A binder to this site on the Pseudomonas cation transporter faced a mixed chemical problem. The target's strands carried hydrophobic side chains alongside acidic and polar ones, so covering the greasy surface risked stripping water from groups that would then need new partners.

Target sequence: MNLHDLSSHARAGHVDGLNLISLEGGNYYLLEARVSGQPFTLEDGHGHILHLRSLEHAREVLQPLPQLPALHLVQTQVHDEMCGMPDEPGMKPGPTSSH

Starting minibinder, 91 residues: SKQAQFRRELFQLQRKYRRLFLRQLRYARRFPGKKRQVKEELVRLYAQMKKDFAAALQKYKKALGKADIALFDRVYEKMKDLFIRVHAKVN

All structures and changes in binding described here were computed, and none was measured at the bench.

The binder began with its second and third helices against the target. Its Val43, Phe83, Ile84 and His87 covered a patch formed by target Ile21, Leu23, Leu30 and Ile49. Its Tyr46, Lys50, Tyr76 and Lys80 surrounded target Glu32, while its Ala54, Leu57, Gln58 and Phe72 lay along target Gly37 to Phe40. Each variant was made from, and compared with, the best design so far, called the parent.

## Variant 1: A54S

A54S read as a probable gain in predicted affinity. The alanine, on helix 2, had rested against target Gln38 and Phe40. Serine kept both contacts in a shifted pose and added a hydrogen bond to the backbone of target Pro39. In this setting, a hydroxyl plausibly paid off by supplying a polar partner with little extra bulk. The swap was carried forward.

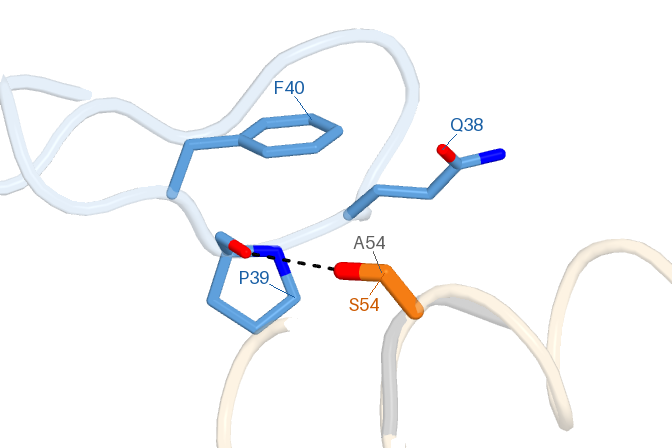
A54S beside target Gln38, Pro39 and Phe40, with the old binder laid onto the new pose, the old side chain gray, the new one orange and target residues blue. In every panel, a dashed line is a polar contact in that particular model; the discussion ignores those that don't recur across predictions.

## Variant 2: I84Q

Set against the parent, I84Q was far inferior in predicted binding. The isoleucine, on helix 3, had packed against target Ile21 and Thr76, and with glutamine the binder could not be placed reliably. An amide probably made a poor cover for the hydrocarbon of target Ile21. Isoleucine stayed.

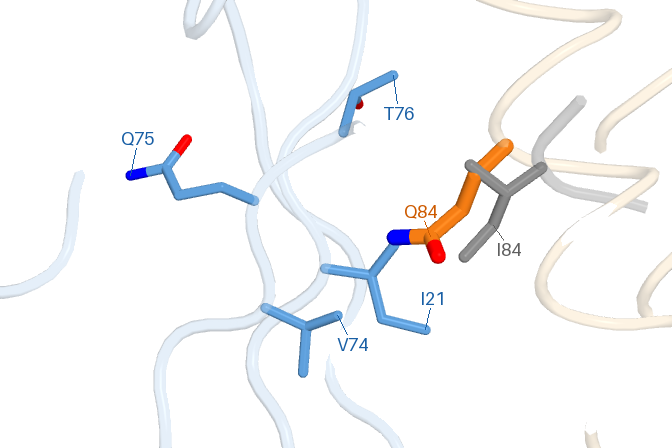
I84Q near target Ile21, Val74, Gln75 and Thr76.

## Variant 3: R44L

With R44L, the binder was predicted to engage the target more readily. Arginine and leucine alike only grazed target Ile49, so direct contact did not explain the gain. Elsewhere on helix 2, binder Lys39 began to pack against target Glu24, suggesting an indirect effect. This variant became the parent.

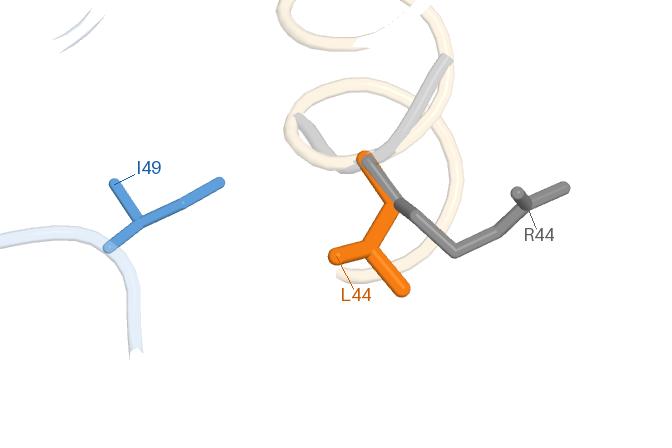
R44L beside target Ile49.

## Variant 4: S54H and F72Y

The model suggested that S54H with F72Y severely hindered recognition. Both original residues had met target Pro39, the serine by a backbone hydrogen bond and the phenylalanine by packing from helix 3. No dependable complex emerged. Larger side chains may have crowded this strand, though neither swap could be blamed alone. Both were dropped.

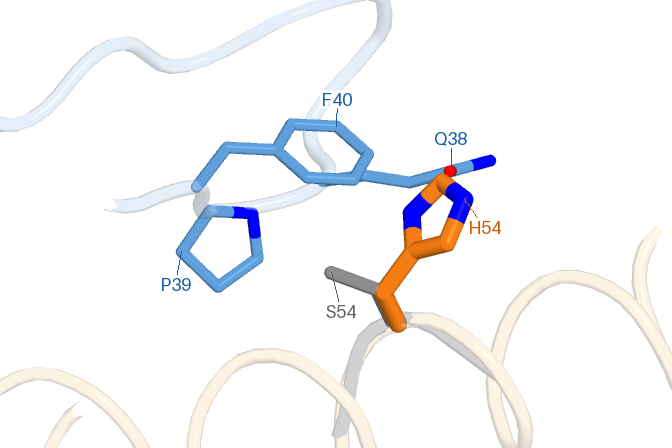
S54H laid onto the parent's pose, with target Gln38, Pro39 and Phe40.

## Variant 5: S54T and F72W

The computed verdict on S54T with F72W was a probable large loss of affinity. Threonine still touched target Gln38 but lost target Phe40 and the hydrogen bond to Pro39, showing that a hydroxyl did not guarantee that bond. Tryptophan remained on target Pro39. As the pose moved, binder Lys80 reached target Ile21, while binder Lys50 and Leu57 lost their packing against target Thr41 and Gly37. The parent stood.

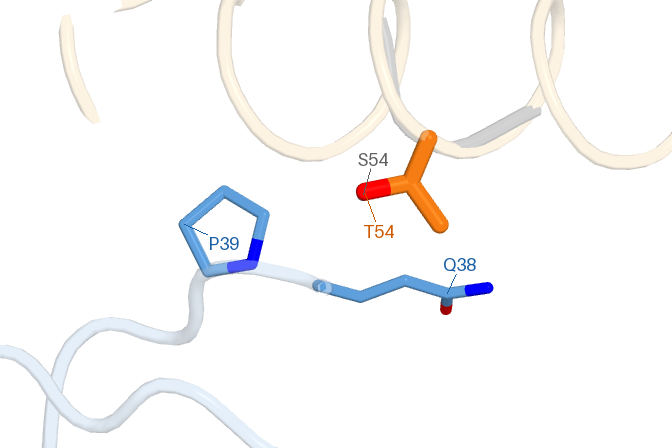
S54T by target Gln38 and Pro39, with the old binder laid onto the new pose.

## Variant 6: V43L

Beside the parent, V43L showed far inferior modelled binding. Valine had contacted target Leu30 and Ile49 from helix 2, whereas leucine kept only the former, and binder Ser54 lost its contact with target Phe40. Since both side chains were hydrophobic, the compact, branched shape of valine seemed to matter. It was retained.

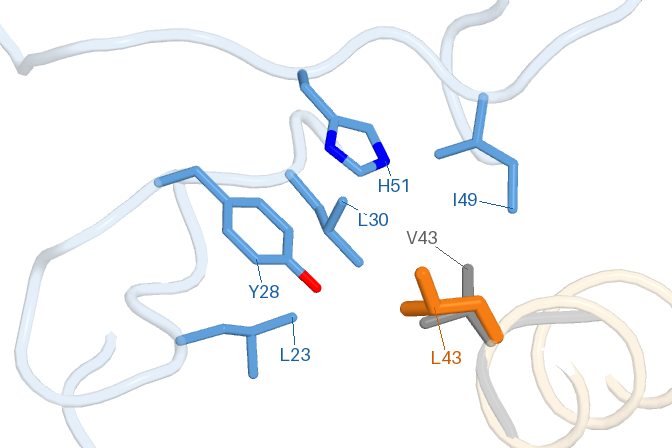
V43L among target Leu23, Tyr28, Leu30 and Ile49, with the old binder laid onto the new pose.

## Variant 7: S54M and K80E

Carrying S54M and K80E, the binder was expected to bind much less readily. Its position on the target became uncertain. Methionine could not reproduce the serine's hydrogen bond to target Pro39, and glutamate put a negative charge where lysine had formed a salt bridge with target Glu32. Either could have done the damage, and neither was kept.

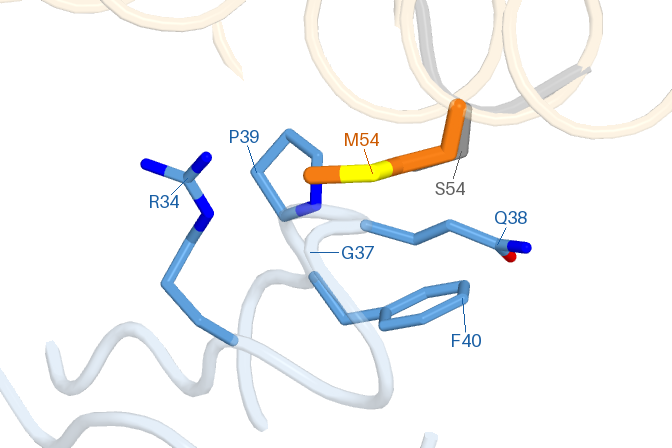
S54M laid onto the parent's pose, near target Arg34, Gln38, Pro39 and Phe40.

## Variant 8: Y76K

Modelling indicated that Y76K greatly impaired recognition. The tyrosine, on helix 3, had hydrogen-bonded to target Glu32 and packed against target Glu32, Arg34 and Pro39. Lysine gave no trustworthy pose. A charge complementary to the glutamate was apparently no substitute for a broad ring tipped with a hydroxyl, and tyrosine stayed.

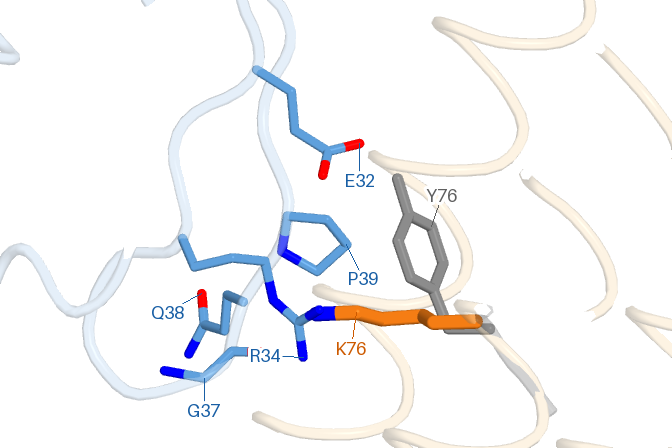
Y76K laid onto the parent's pose, with target Glu32, Arg34 and Pro39.

## Variant 9: L82F

L82F probably made no real difference to predicted affinity. The leucine, on helix 3, had no lasting contact with the target, and phenylalanine merely brushed target Pro86. The ring seemed to have little surface to cover, and it was not adopted.

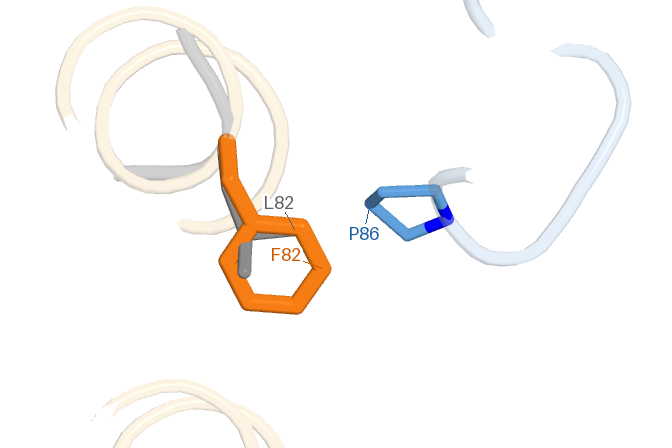
L82F near target Pro86, with the old binder laid onto the new pose.

## Variant 10: K39H

Compared with the parent, K39H was far inferior in computed binding. Histidine preserved the lysine's packing against Glu24, in a target loop, and even hydrogen-bonded to it. The pose shifted, bringing binder Ala47 onto target Ile49 and taking binder Leu57 off target Gly37. These contacts did not readily explain so large a loss, although a mostly neutral histidine may have suited the acidic loop less well. Lysine remained.

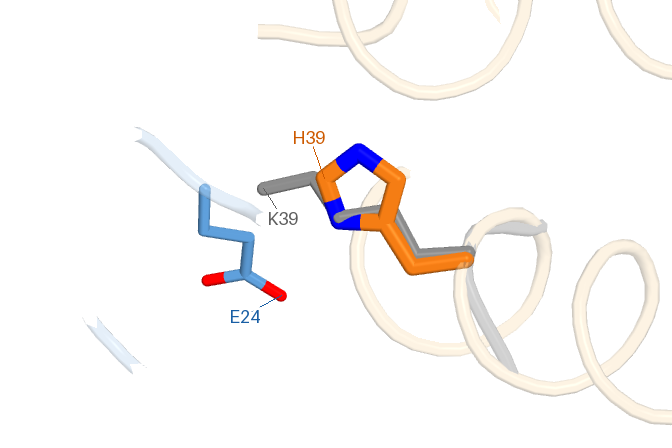
K39H beside target Glu24, with the old binder laid onto the new pose.

## Variant 11: Y76T and I84Y

With Y76T and I84Y, the binder was predicted to bind far less readily, and no convincing arrangement was found. Threonine was probably too short to replace the tyrosine at target Glu32 and Pro39, while the new ring at position 84 may have crowded target Ile21. The effects could not be separated, and both swaps were discarded.

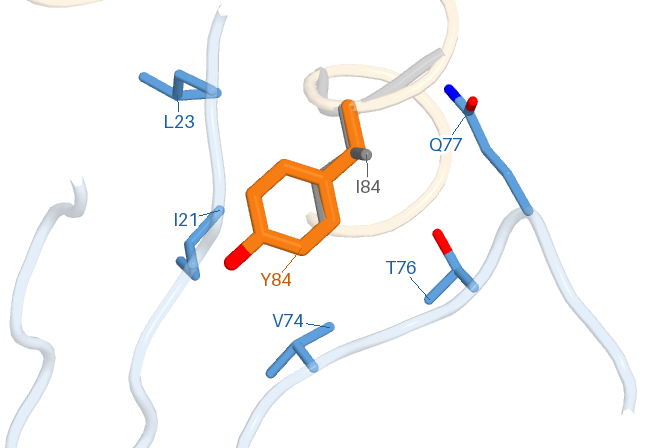
I84Y laid onto the parent's pose, near target Ile21, Leu23, Val74 and Thr76.

## Variant 12: K50D and F72I

The model suggested that K50D with F72I hindered recognition. Aspartate still packed against target Pro39 and Phe40 and hydrogen-bonded to target Thr41, now including its backbone, but the lysine's salt bridge to target Glu32 was gone. Isoleucine lost the phenylalanine's hold on target Pro39. In the altered pose, binder Ala47 met target Thr41 and binder Leu57 left target Gly37. The new contacts apparently failed to repay these combined losses, and the parent stood.

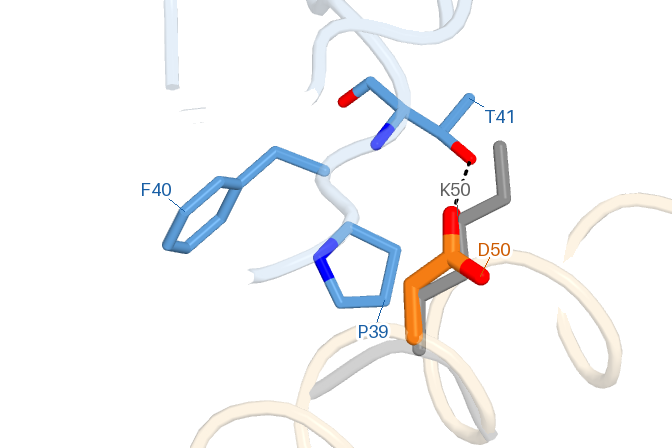
K50D by target Pro39, Phe40 and Thr41, with the old binder laid onto the new pose.

## Variant 13: R85K

R85K read as probably neutral for predicted affinity. Arginine had only skimmed target Gln77, whereas lysine formed a salt bridge with target Glu81. The pose also shifted, and binder Glu77 no longer lay near the like charge of target Glu32. Neither change brought a net benefit, perhaps because water screens charges at the rim of an interface. Arginine was kept.

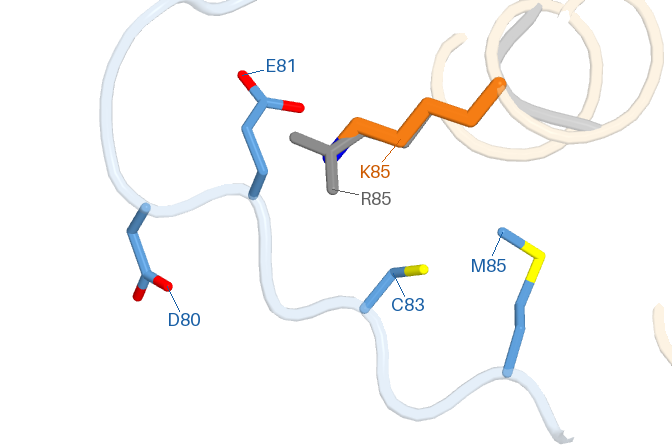
R85K near target Asp80, Glu81, Cys83 and Met85, with the old binder laid onto the new pose.

## Variant 14: S54N and D73T

Set against the parent, S54N with D73T was superior in predicted binding. Asparagine kept the contact with target Gln38 and the bond to the backbone of target Pro39, but no longer packed against target Phe40. Threonine, on helix 3, gave up the aspartate's salt bridge to target Arg34. Binder Lys50 and Leu57 also lost packing against target Thr41 and Gly37. The contacts thus left the gain unexplained. Both swaps entered the parent.

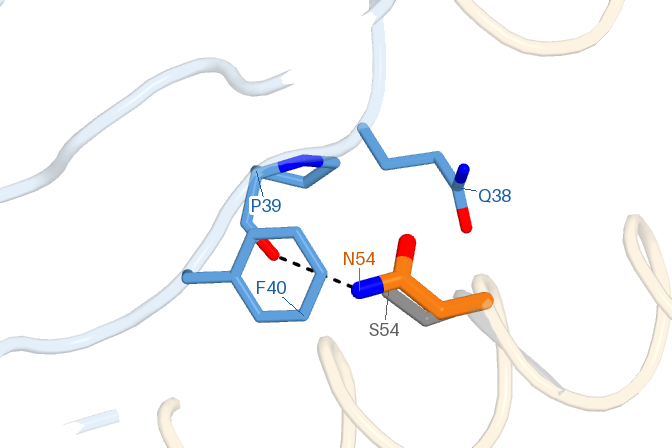
S54N beside target Gln38, Pro39 and Phe40, with the old binder laid onto the new pose.

## Variant 15: N54S and A88E

Given N54S and A88E, the binder was expected to bind much less readily, and it found no well-defined pose. One swap shortened the side chain bonded to target Pro39, and the other put a charge where alanine had lightly touched target Thr76. This variant alone could not apportion the loss, and it was set aside.

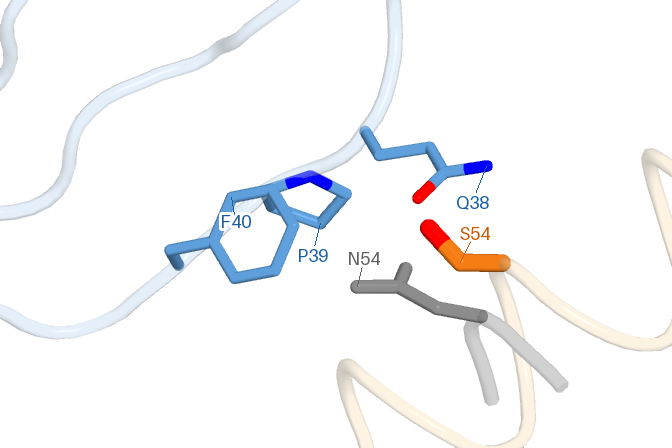
N54S with target Gln38, Pro39 and Phe40.

## Variant 16: E77N

According to the model, E77N sharply hindered recognition, leaving the binder's placement in doubt. The glutamate had made no consistent target contact, so the interface offered no explanation. Asparagine tends to be a poor helix former and may have unsettled helix 3 next to binder Tyr76. Glutamate stayed.

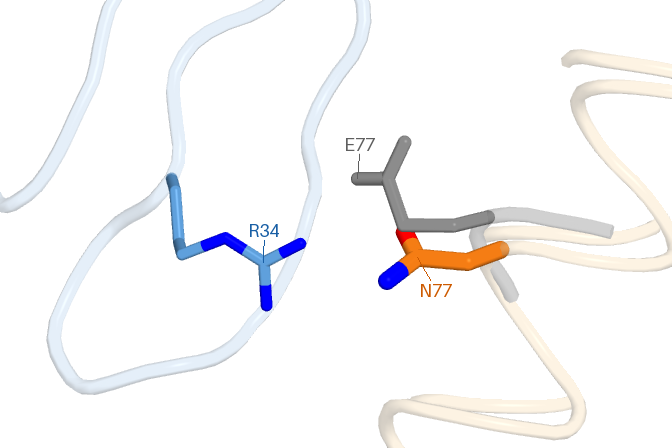
E77N near target Arg34.

## Variant 17: F11Y and K80R

For F11Y with K80R, the prediction was probably no real change in affinity. Tyrosine gave a previously unengaged position on helix 1 a contact with target Glu88. Arginine kept the lysine's salt bridge to target Glu32 and its packing against target Ile21, and also reached target Val74. The pose moved, and binder Asp81 met target Thr76. The added contacts brought no evident advantage, and the parent was unchanged.

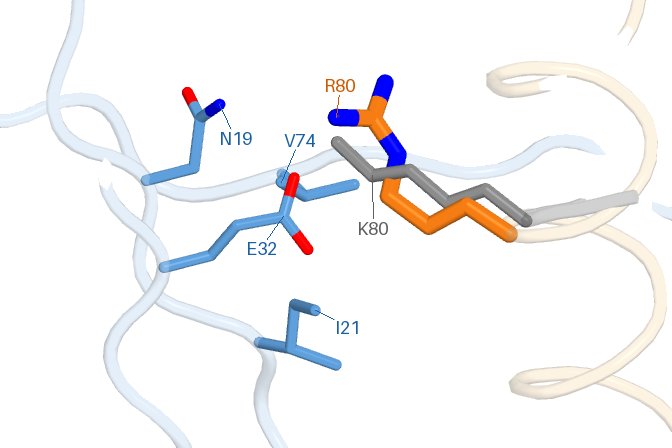
K80R among target Asn19, Ile21, Glu32 and Val74.

## Variant 18: Q58N and K80R

Held against the parent, Q58N with K80R was indistinguishable in modelled binding. In a shifted pose, the shorter amide on helix 2 still hydrogen-bonded to target Gln38, and arginine again added target Val74 to the lysine's contacts. Preserving amide and charge plausibly made the pair tolerable. Neither swap was adopted.

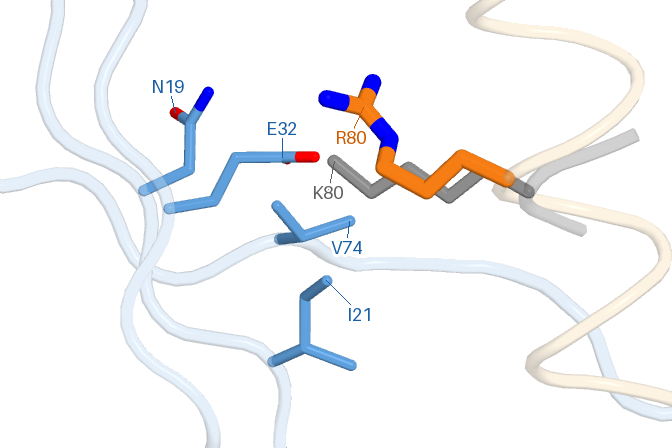
K80R with target Asn19, Ile21, Glu32 and Val74.

## Variant 19: N54S

With N54S alone, the binder was predicted to bind far less readily. Asparagine had engaged target Gln38 and Pro39, but serine yielded no reliable complex, so A88E was not needed to explain variant 15. Serine had served well alongside binder Asp73, yet fared badly alongside Thr73. Perhaps the shorter side chain sufficed only while the salt bridge to target Arg34 helped hold the binder in place. Asparagine was retained.

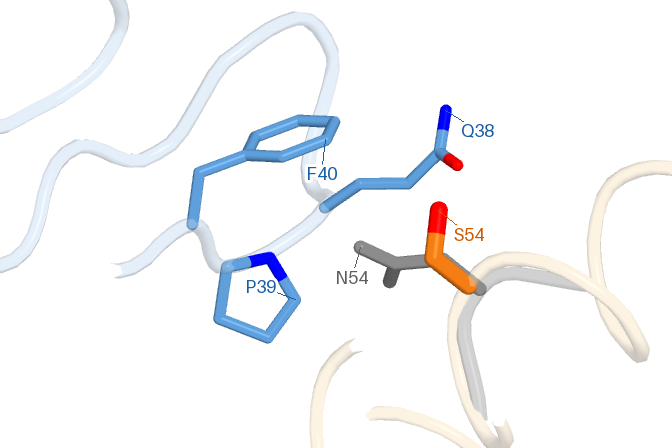
N54S laid onto the parent's pose, with target Gln38, Pro39 and Phe40.

## The resulting design

The best design overall was variant 14, which differed from the start by R44L, A54N and D73T. Its predicted binding was far better than that of the starting binder, and its interface was modelled with confidence.

Final sequence: SKQAQFRRELFQLQRKYRRLFLRQLRYARRFPGKKRQVKEELVLLYAQMKKDFNAALQKYKKALGKADIALFTRVYEKMKDLFIRVHAKVN

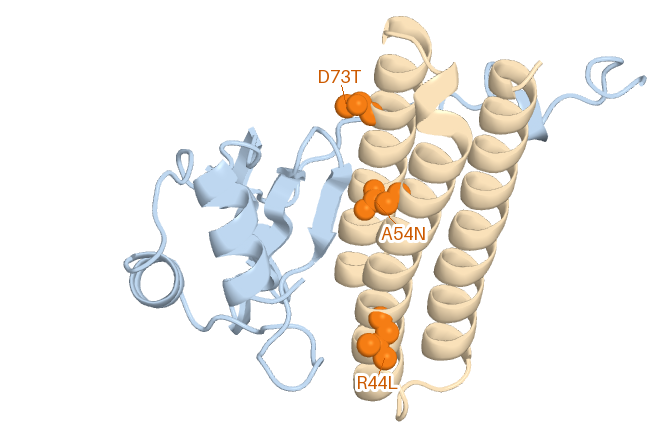
The whole final complex, with the target pale blue, the binder pale orange and side chains that differ from the start shown as orange spheres.

## What the target asked of a binder

The predictions favored surrounding target Glu32 with hydroxyls from binder Tyr46 and Tyr76 and positive charges from Lys50 and Lys80, with arginine tolerated at position 80. On the hydrophobic patch, they favored binder Val43 against target Leu30 and Ile49, and binder Ile84 against target Ile21. Binder Phe83 and His87 covered target Leu23, although they, like Tyr46, were never varied. Lysine was preferred to histidine at binder position 39, facing target Glu24.

Along target Gln38 and Pro39, the favored designs had phenylalanine at binder position 72, an amide at 58 and a small hydrogen-bonding side chain at 54 that reached the target backbone. That side chain depended on its company: serine served with binder Asp73, but asparagine was strongly preferred with Thr73.

The predictions argued against a polar replacement for binder Ile84, a longer side chain at Val43, the loss of the Tyr76 ring and asparagine at position 77. Acids at binder positions 50 and 80 and bulky or branched residues at 54 also looked unfavorable, though these were seen only in paired swaps. Extra contacts at the periphery brought no predicted gain.